Nanobody substitutions against a phage tail protein

The binder covers a largely helical surface of a phage tail protein, where tryptophans and leucines lie among polar side chains, beside a loop rich in glutamate. The binder is a nanobody, numbered sequentially along its chain, as is the target. All structures and binding outcomes here are computed, with nothing measured in the lab.

Target sequence: MAKKKPDLRALALAPNAGFRSKTVTVPEWGDVTVTLREPSAEAWGHWQAMTLPKEGEEDTTLSIAEKTHRNIRGDVVLFIDVLRDENGDPVFTEDDIDTVADIYGPVHSRLLHQALELMASQADAEKK

Starting nanobody: EVQLVESGGGLVQAGGSLRLSCVASGITFGLDALAWYRQPPGNERDWVATIAGELIRYADSVKGRFTVSRDNAKNTLYLQMNSLEPEDTATYYCWDYFGDIWGQGTLVTVSS

Predicted starting complex, target first:
Amino acid sequence: MAKKKPDLRALALAPNAGFRSKTVTVPEWGDVTVTLREPSAEAWGHWQAMTLPKEGEEDTTLSIAEKTHRNIRGDVVLFIDVLRDENGDPVFTEDDIDTVADIYGPVHSRLLHQALELMASQADAEKK
Amino acid sequence: EVQLVESGGGLVQAGGSLRLSCVASGITFGLDALAWYRQPPGNERDWVATIAGELIRYADSVKGRFTVSRDNAKNTLYLQMNSLEPEDTATYYCWDYFGDIWGQGTLVTVSS
């Protein structure tokens, strides 16, 4: 049985204390290790602003190509939030959205979905 | 294969309540980022509510009257609609962002 940490207040106030996270190895990037954490409520808010129409705006006015471009940027907003270095700090910032969107591919999508799985593991525990 | 199926629509008097369900089957990425939309007769599809992670948002026109929730054990998204008004008459759709999948819709008619 793991022992309690000595300073509960400091642990609870740590920048990522409210988030589940996991470490993964990325073979495509030379076997680097990254930390993935579940998306924040703020990131989901930015995602919604980017992907959902404003009240009264019709989603059906966009072509398939325009919807795809929008959704890539929605994915990037989440990806930037979940990808962390070994200290729990962001690797990218909001200034990087366009740059990341230009190279966003299956590896990035896989990492995002692995981060989203942290939310599903909570849901599995609640099925009882 | 992957489907969203809405149900629970029907005819209801103004001031009444309905609860809509959206059941997901054949899930590849589940119920992580889901939304309700509605399409009034002869009009465009309008956003109603979003549930994504811990984020829950509502369109101003339904705020305080509608509540979205989900039951992950049943792969079901719910929309509880209270204090219904004739302007709420529409076909209601659920939408899954990651799967880019719409349900077929369930009709809600609110009579005065």
């Amino acid at each position: 049985m793991a022992k309690k940490k000595p300073d509960l207040r400091a642990l609870a106030l740590a920048p990522n204390a409210g988030f589940r996270s996991k470490t993964v190895t990325v073979p495509e990037w030379g076997d680097v290790t990254v930390t993935l954490r579940e998306p924040s409520a703020e990131a989901w808010g930015h995602w919604q602003a980017m992907t959902l129409p404003k009240e009264g705006e019709e989603d059906t006015t966009l072509s398939i190509a325009e919807k795809t471009h929008r959704n890539i940027r929605g994915d990037v907003v989440l990806f930037i939030d979940v990808l962390r270095d070994e200290n729990g700090d962001p690797v990218f910032t909001e200034d990087d959205i366009d740059t990341v969107a230009d190279i966003y591919g299956p590896v990035h999508s896989r990492l995002l979905h692995q981060a989203l799985e942290l939310m599903a593991s909570q849901a599995d525990a609640e099925k009882k | 294969e992957v489907q969203l199926v809405e149900s629970g629509g029907g005819l209801v008097q103004a001031g009444g309540s309905l609860r809509l369900s959206c059941v997901a089957s054949g899930i590849t990425f589940g119920l992580d980022a889901l939304a309700w939309y509605r399409q009034p007769p002869g009009n465009e599809r309008d956003w109603v509510a979003t549930i994504a992670g811990e984020l829950i948002r509502y369109a101003d026109s339904v705020k305080g009257r509608f509540t979205v929730s989900r039951d992950n054990a049943k792969n079901t998204l719910y929309l509880q609609m209270n204090s219904l008004e004739p302007e709420d008459t529409a076909t209601y759709y659920c939408w899954d962002y990651f799967g880019d999948i719409w349900g077929q819709g369930t009709l809600v008619t609110v009579s005065s």

Each round changes only the nanobody and is compared with the parent sequence, meaning the best design up to that point.

Round 1 puts methionine in place of Ala52 and serine in place of Leu55, both in CDR2. The alanine rests against the target's Trp44 and Trp47, the leucine against its Trp44 and Gly45. The predicted effect on binding is strongly detrimental. No reliable binding arrangement emerges. Methionine may crowd the tryptophans, or serine may leave them poorly covered, but the two effects cannot be separated.

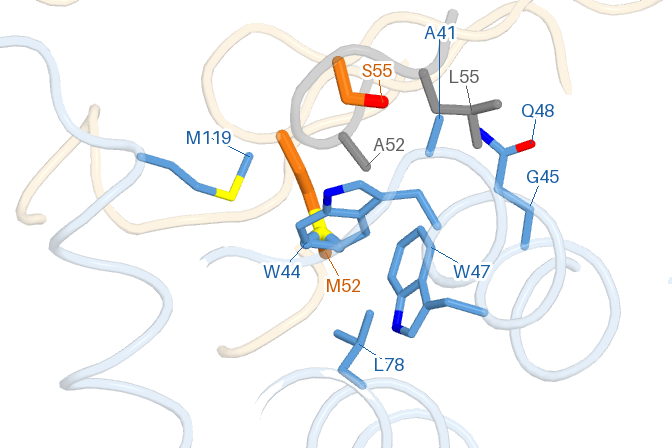
Methionine in place of Ala52 and serine in place of Leu55 near the target's Trp44, Gly45 and Trp47, with old side chains gray, new ones orange and target residues blue. Throughout, dashed lines are the polar contacts of just the one model drawn; the text counts only contacts that most of the models share.

Round 2 tries valine in place of Ala52, together with tyrosine in place of Arg57, a CDR2 residue touching the target's Gln48. Honestly, this mutant looks like a large step backward in predicted binding. Its position on the target is uncertain. Limited room at position 52 would fit both rounds so far, although the second substitution could be responsible each time.

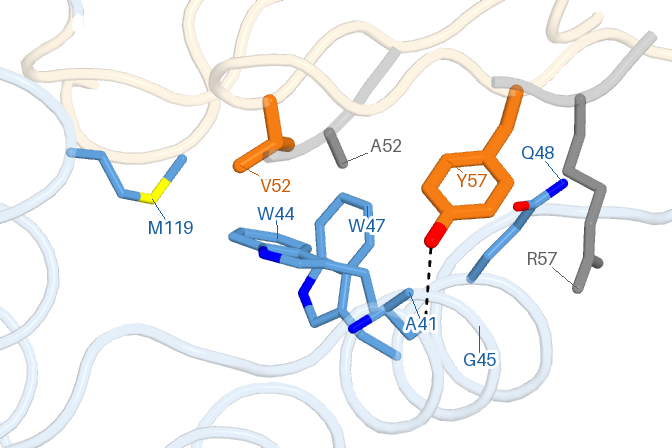
Valine in place of Ala52 and tyrosine in place of Arg57, with the target's Trp44, Trp47 and Gln48.

Round 3 puts methionine in place of Tyr97. This CDR3 tyrosine lies against the target's Trp47, Thr51 and Asn71, and hydrogen-bonds to the backbone of Asn71 and Asp75 and to the Asp75 side chain. If methionine is introduced, the predicted verdict is severe impairment. The complex cannot be modelled with confidence. Methionine keeps some hydrophobic bulk but has neither ring nor hydroxyl, so it probably gives up both packing and hydrogen bonds.

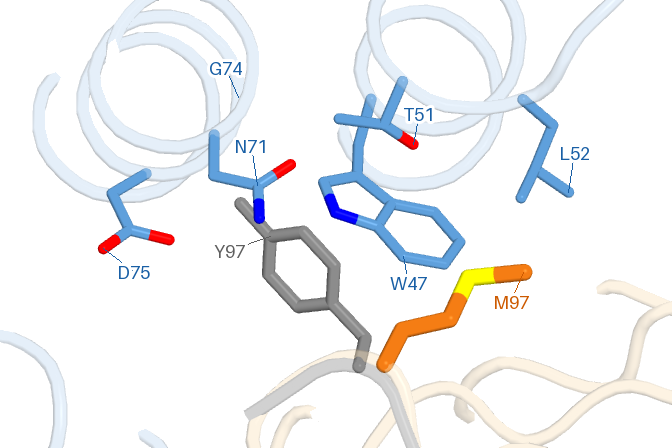
Methionine in place of Tyr97, laid onto the parent's pose beside the target's Trp47, Asn71 and Asp75.

Round 4 tests leucine in place of Ala33, a CDR1 residue tucked against the target's Trp44 and Trp47. According to the prediction, leucine makes the binder much worse at holding the target. No dependable pose is found. The methyl group of alanine already reaches both rings, so a longer side chain plausibly pushes the surfaces apart.

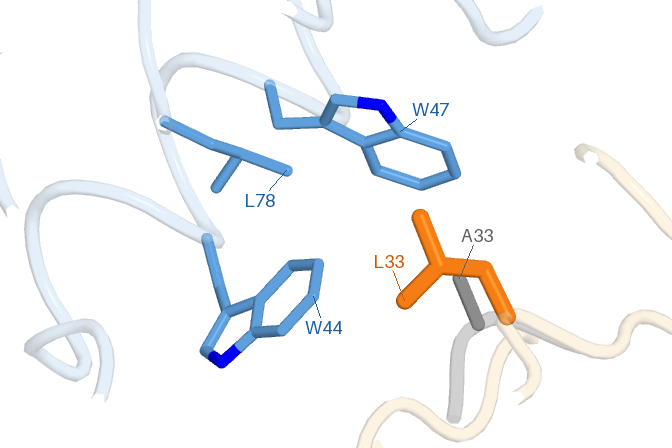
Leucine in place of Ala33, with the target's Trp44, Trp47 and Leu78.

Round 5 pairs phenylalanine in place of Tyr97 with leucine in place of Thr50, a CDR2 residue contacting the target's Trp47, Gln48 and Leu52. The computed effect on binding is very unfavorable, and the new contacts are unresolved. Phenylalanine removes only the tyrosine's hydroxyl, which could cost its hydrogen bonds, but the bulkier residue at position 50 is an equally possible cause.

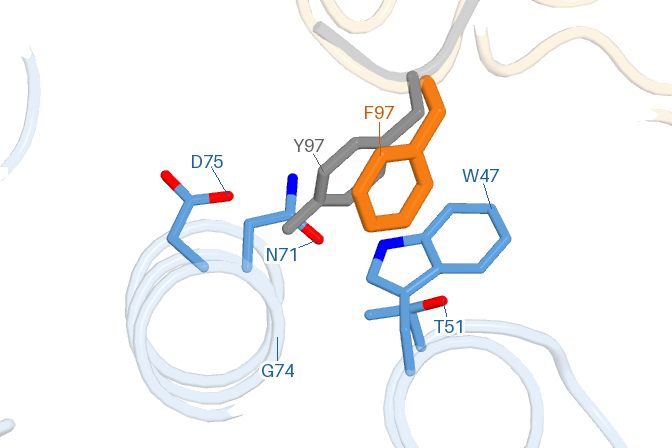
Phenylalanine in place of Tyr97, laid onto the parent's pose near the target's Trp47, Asn71 and Asp75.

Round 6 puts arginine in place of Tyr97, the hydrogen-bond partner of the target's Asp75. The mutant looks like a major setback for predicted binding, with no trustworthy placement. Arginine can in principle form a salt bridge with aspartate, but its flexible, charged side chain is probably a poor replacement for a ring against the target's Trp47.

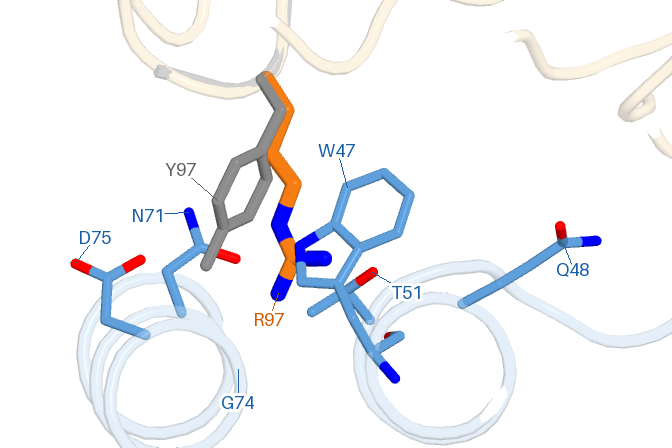
Arginine in place of Tyr97, overlaid on the parent's pose with the target's Trp47, Asn71 and Asp75.

Round 7 tries valine in place of Phe98, the CDR3 residue that leans on the target's Trp44 and Leu116. With valine introduced, the expected verdict for binding is impairment. The nanobody has no well-defined position. Valine is hydrophobic too, but likely too short to span the two target residues.

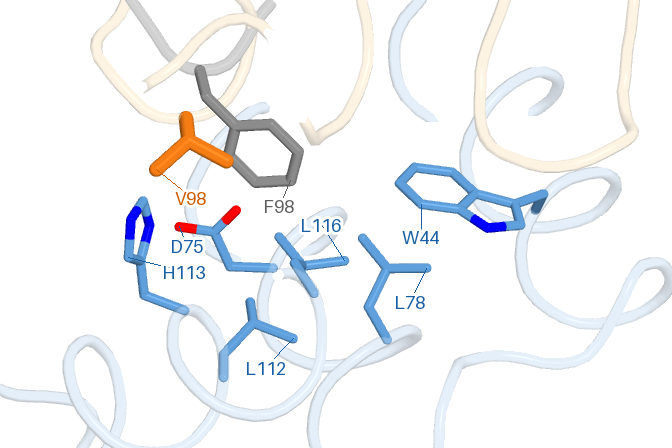
Valine in place of Phe98, with the target's Trp44, Leu112 and Leu116.

Round 8 places phenylalanine in place of Ala33, against the target's Trp44 and Trp47. The prediction has this binder holding the target less well, without a credible pose. Crowding is again a reasonable inference. The loss is smaller than with leucine, however, so size alone does not explain the results.

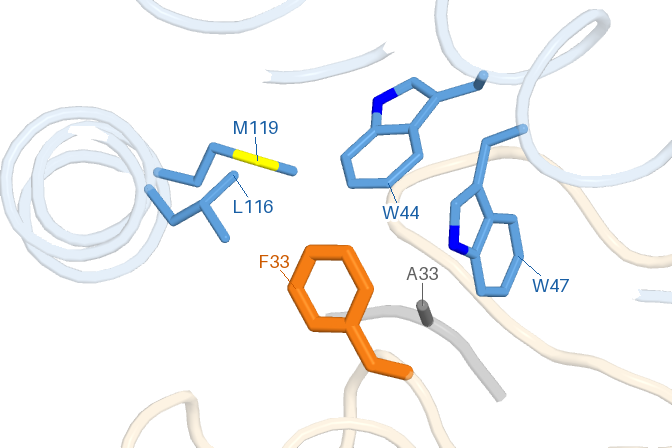
Phenylalanine in place of Ala33, with the target's Trp44, Trp47 and Leu116.

Round 9 puts serine in place of Tyr97, whose ring meets the target's Trp47 and Thr51. The effect on modelled binding is heavily detrimental, and no convincing complex forms. Serine retains a hydroxyl, but holds it so near the backbone that it is unlikely to reach the tyrosine's partners.

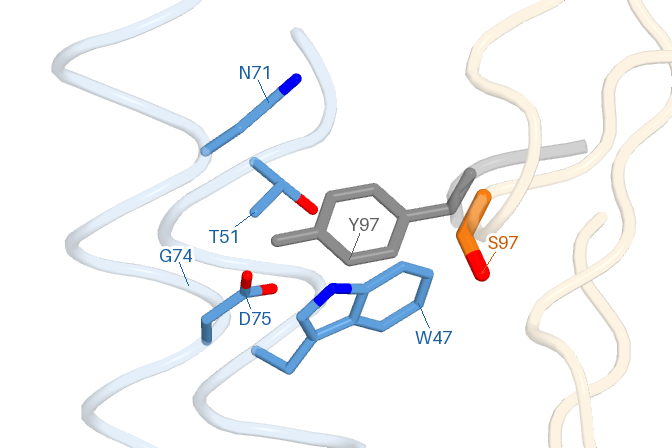
Serine in place of Tyr97, laid onto the parent's pose beside the target's Thr51, Asn71 and Asp75.

Round 10 tests threonine in place of Leu55, which covers the target's Trp44 and Gly45. This mutant looks like a step backward in predicted binding. Its contacts cannot be assigned. Glycine leaves an open patch on a helix, and the shorter, more polar threonine may cover that patch less well.

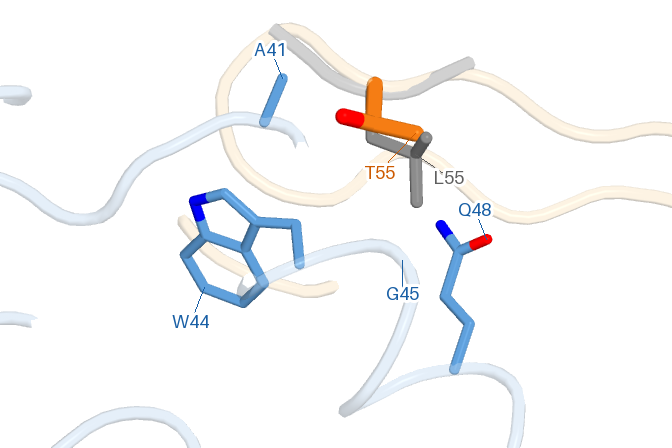
Threonine in place of Leu55, with the target's Ala41, Trp44 and Gly45.

Round 11 tries isoleucine in place of Leu55, over the same Trp44 and Gly45 of the target. If isoleucine is introduced, binding is predicted to be impaired. The pose is again uncertain. These two isomers are similarly hydrophobic, which points to shape: isoleucine, like threonine, branches right next to the backbone.

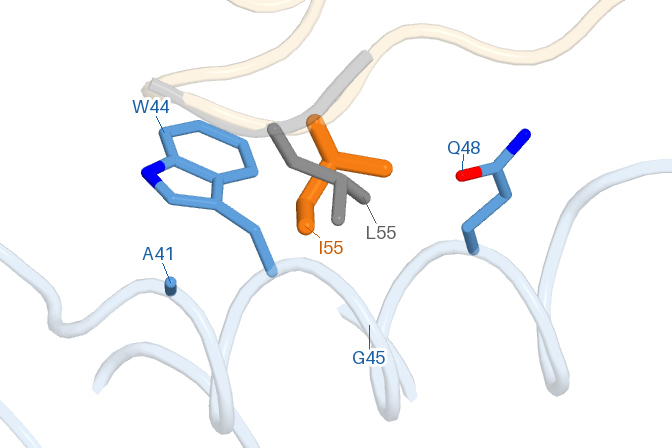
Isoleucine in place of Leu55, with the target's Trp44, Gly45 and Gln48.

Round 12 puts aspartate in place of Tyr97, next to the target's Asn71 and Asp75. According to the prediction, the binder becomes far worse at holding the target, and it cannot be placed reliably. Besides removing the ring, the substitution brings a negative charge toward the target's Asp75, which would likely repel it.

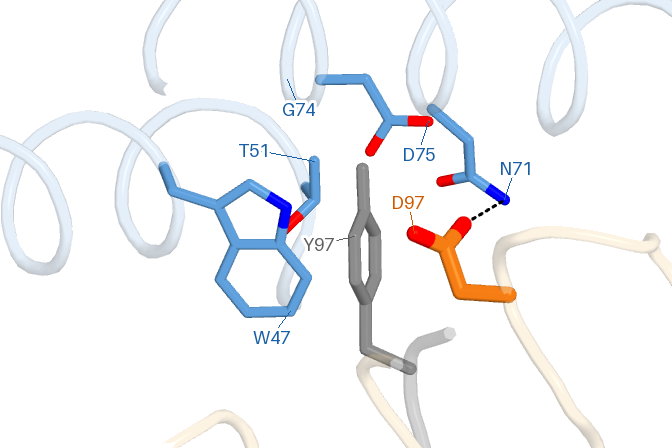
Aspartate in place of Tyr97, with the target's Trp47, Asn71 and Asp75.

Round 13 combines glutamate in place of Asp32 in CDR1 with asparagine in place of Ala59 in CDR2. The aspartate only grazes the target's Trp44, Leu116 and Met119, while the alanine touches its Glu55. The predicted effect on binding is detrimental. No firm structure shows which change matters, though a longer acid may sit badly among those hydrophobic neighbors.

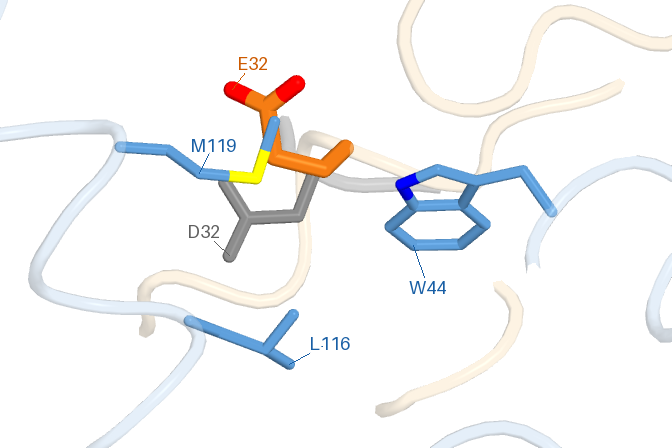
Glutamate in place of Asp32, with the target's Trp44, Leu116 and Met119.

Round 14 tests isoleucine in place of Phe98, between the target's Trp44 and Leu116. The mutant looks like a long step backward in computed binding, with no secure pose. Both branched replacements fail to match the flat ring, suggesting that shape matters here. Why isoleucine fares worse than valine is unexplained.

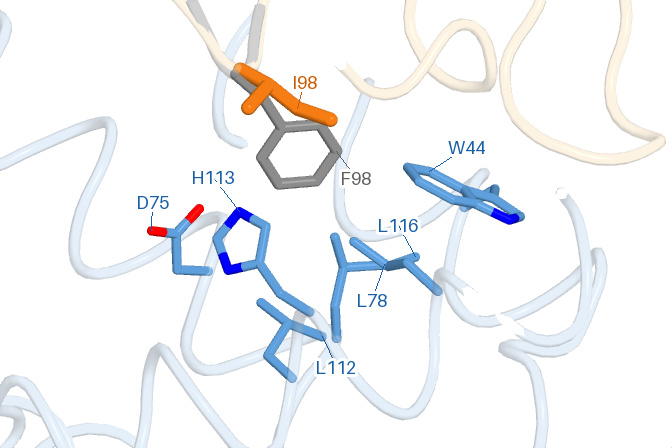
Isoleucine in place of Phe98, laid onto the parent's pose near the target's Trp44, Leu112 and Leu116.

Round 15 puts leucine in place of Tyr97 and histidine in place of Phe98, whose rings together contact the target's Trp44, Trp47 and Leu116, among others. With both introduced, the predicted verdict is serious impairment. The interface is left undefined. Leucine cannot make the tyrosine's side-chain hydrogen bonds and histidine is smaller and more polar than phenylalanine, so either could be responsible.

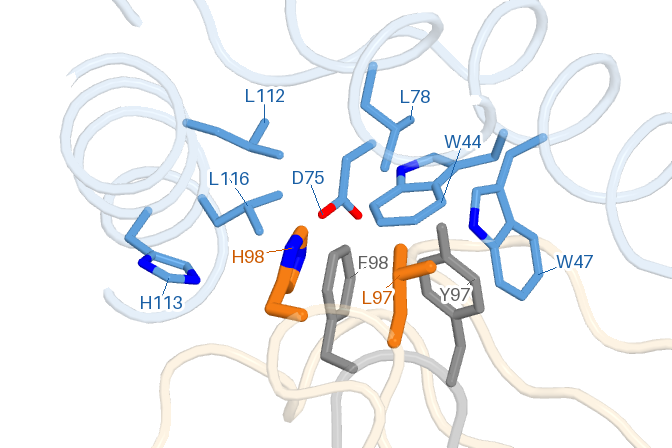
Leucine in place of Tyr97 and histidine in place of Phe98, with the target's Trp44, Trp47, Asp75 and Leu116.

Round 16 pairs methionine in place of Leu34, a CDR1 residue with no consistent target contact, with tyrosine in place of Leu55, over the target's Trp44 and Gly45. According to the prediction, the pair makes the binder better at holding the target, and both enter the parent sequence. Tyr55 keeps the leucine's contacts and also packs against and hydrogen-bonds to the target's Gln48, while the binder's Ala52 loses touch with the target's Trp47. Met34 stays out of contact. The tyrosine's longer reach is the likelier explanation, though neither substitution is tested alone.

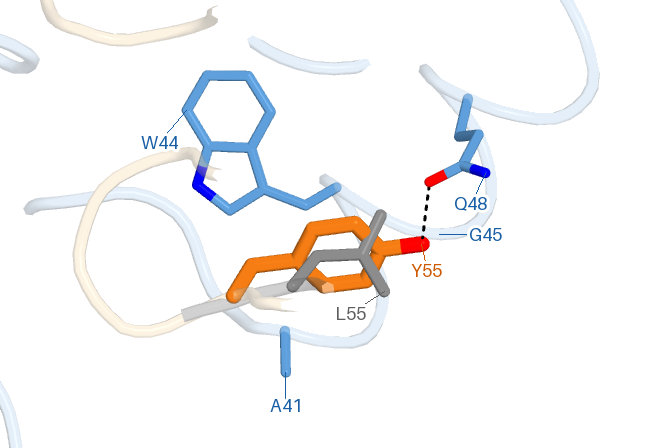
Tyrosine in place of Leu55, with the target's Ala41, Trp44, Gly45 and Gln48.

Round 17 tries valine in place of Tyr55, which spans the target's Trp44, Gly45 and Gln48, along with tyrosine in place of Trp95, a CDR3 residue resting on the target's Leu52. The modelled effect on binding is detrimental, so the parent sequence stands. The nanobody shifts: Val55 touches only the target's Gln48, and Tyr95 trades the leucine contact for a hydrogen bond to the target's Asn71. The binder gains contacts with the target's Pro53 and Trp47, but its Tyr97 loses Asn71 and the bond to the Asp75 side chain. These losses probably outweigh the gains, and either substitution could drive the shift.

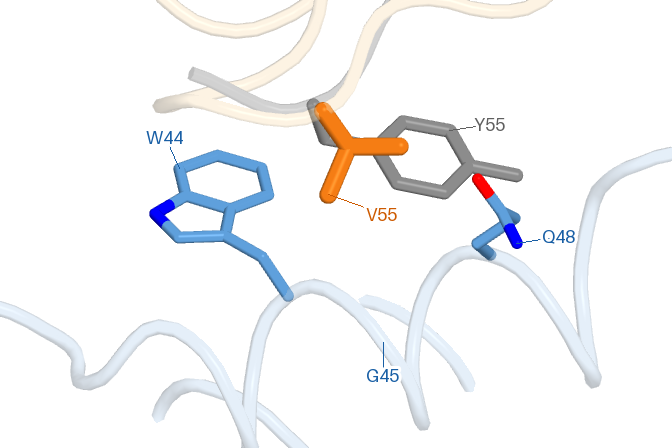
Valine in place of Tyr55 near the target's Trp44, Gly45 and Gln48, with the parent binder laid onto the new pose.

Round 18 puts leucine in place of Glu54, a CDR2 residue lying near the target's similarly charged Glu126. This mutant looks like an improvement in predicted binding and becomes the parent sequence. Leu54 makes no lasting contact with the target, so the benefit probably comes from removing repulsion between two acids.

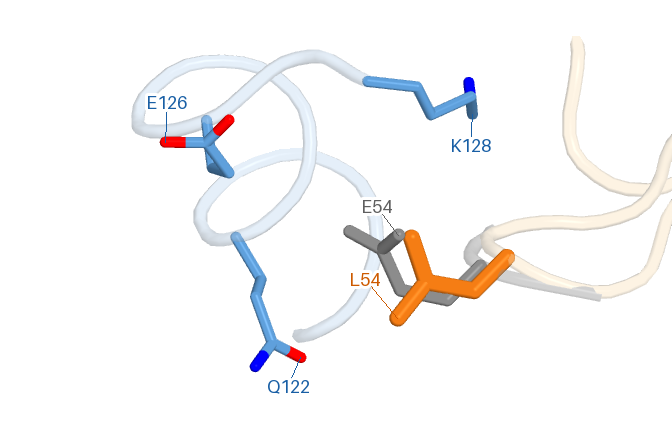
Leucine in place of Glu54, with the target's Gln122, Glu126 and Lys128.

Round 19 tests tryptophan in place of Asp32, which only brushes the target's Trp44, Leu116 and Met119. If tryptophan is introduced, the predicted verdict for binding is improvement, and the substitution is kept. Trp32 packs against the target's His113 and Leu116 and hydrogen-bonds to the Leu116 backbone. A large ring with a hydrogen-bond donor seems to suit this mostly hydrophobic patch better than an acid does.

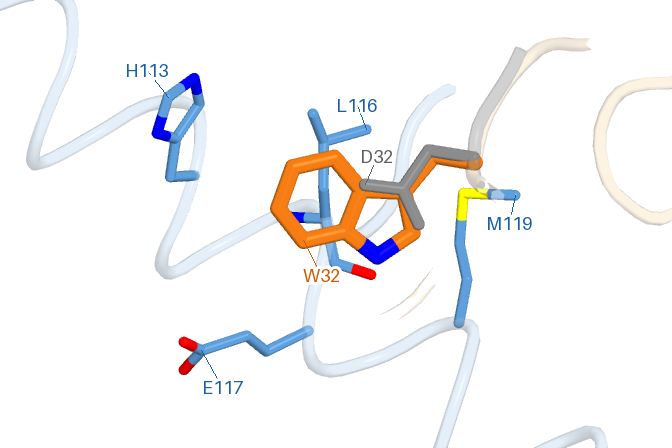
Tryptophan in place of Asp32, with the target's His113, Leu116, Glu117 and Met119.

The best design overall comes from round 19 and differs from the start by Trp32, Met34, Leu54 and Tyr55. Its predicted binding is far better than the starting nanobody's, although the modelled interface is only moderately confident.

Final nanobody: EVQLVESGGGLVQAGGSLRLSCVASGITFGLWAMAWYRQPPGNERDWVATIAGLYIRYADSVKGRFTVSRDNAKNTLYLQMNSLEPEDTATYYCWDYFGDIWGQGTLVTVSS

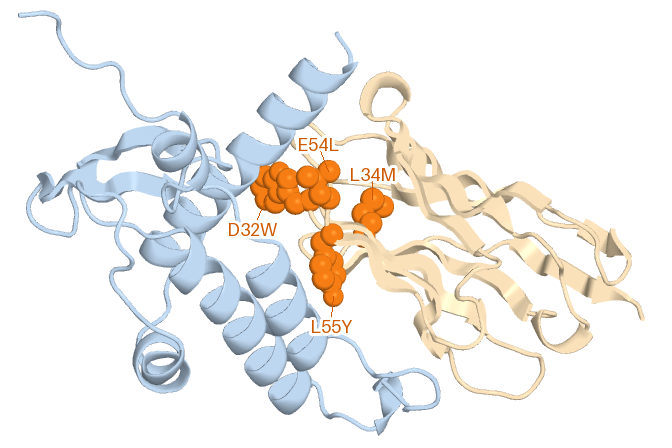
The whole final complex, with the target pale blue, the binder pale orange and the side chains that differ from the start as orange spheres.

The predictions favor a binder that meets this target's helices with aromatic side chains. Tyrosine at binder position 97 packs against the target's Trp47 and Thr51 and bonds to Asn71 and Asp75, and every variant lacking it fares much worse. Phenylalanine at 98 and tryptophan at 32 cover the target's Leu116, with the tryptophan also reaching His113. Tyrosine at 55 lies across the target's Ala41, Trp44 and Gly45 and bonds to Gln48.

Among these rings, the predictions favor alanine at binder position 33, against the target's two tryptophans, and an uncharged residue such as leucine at 54, near its Glu126. Ala52, Thr50 and Trp95 are also reasonable to keep in the binder, though they are only changed in pairs. The choices to avoid are bulk at 33, valine or isoleucine at 98, side chains that branch next to the backbone at 55, and acids at 32, 54 or 97.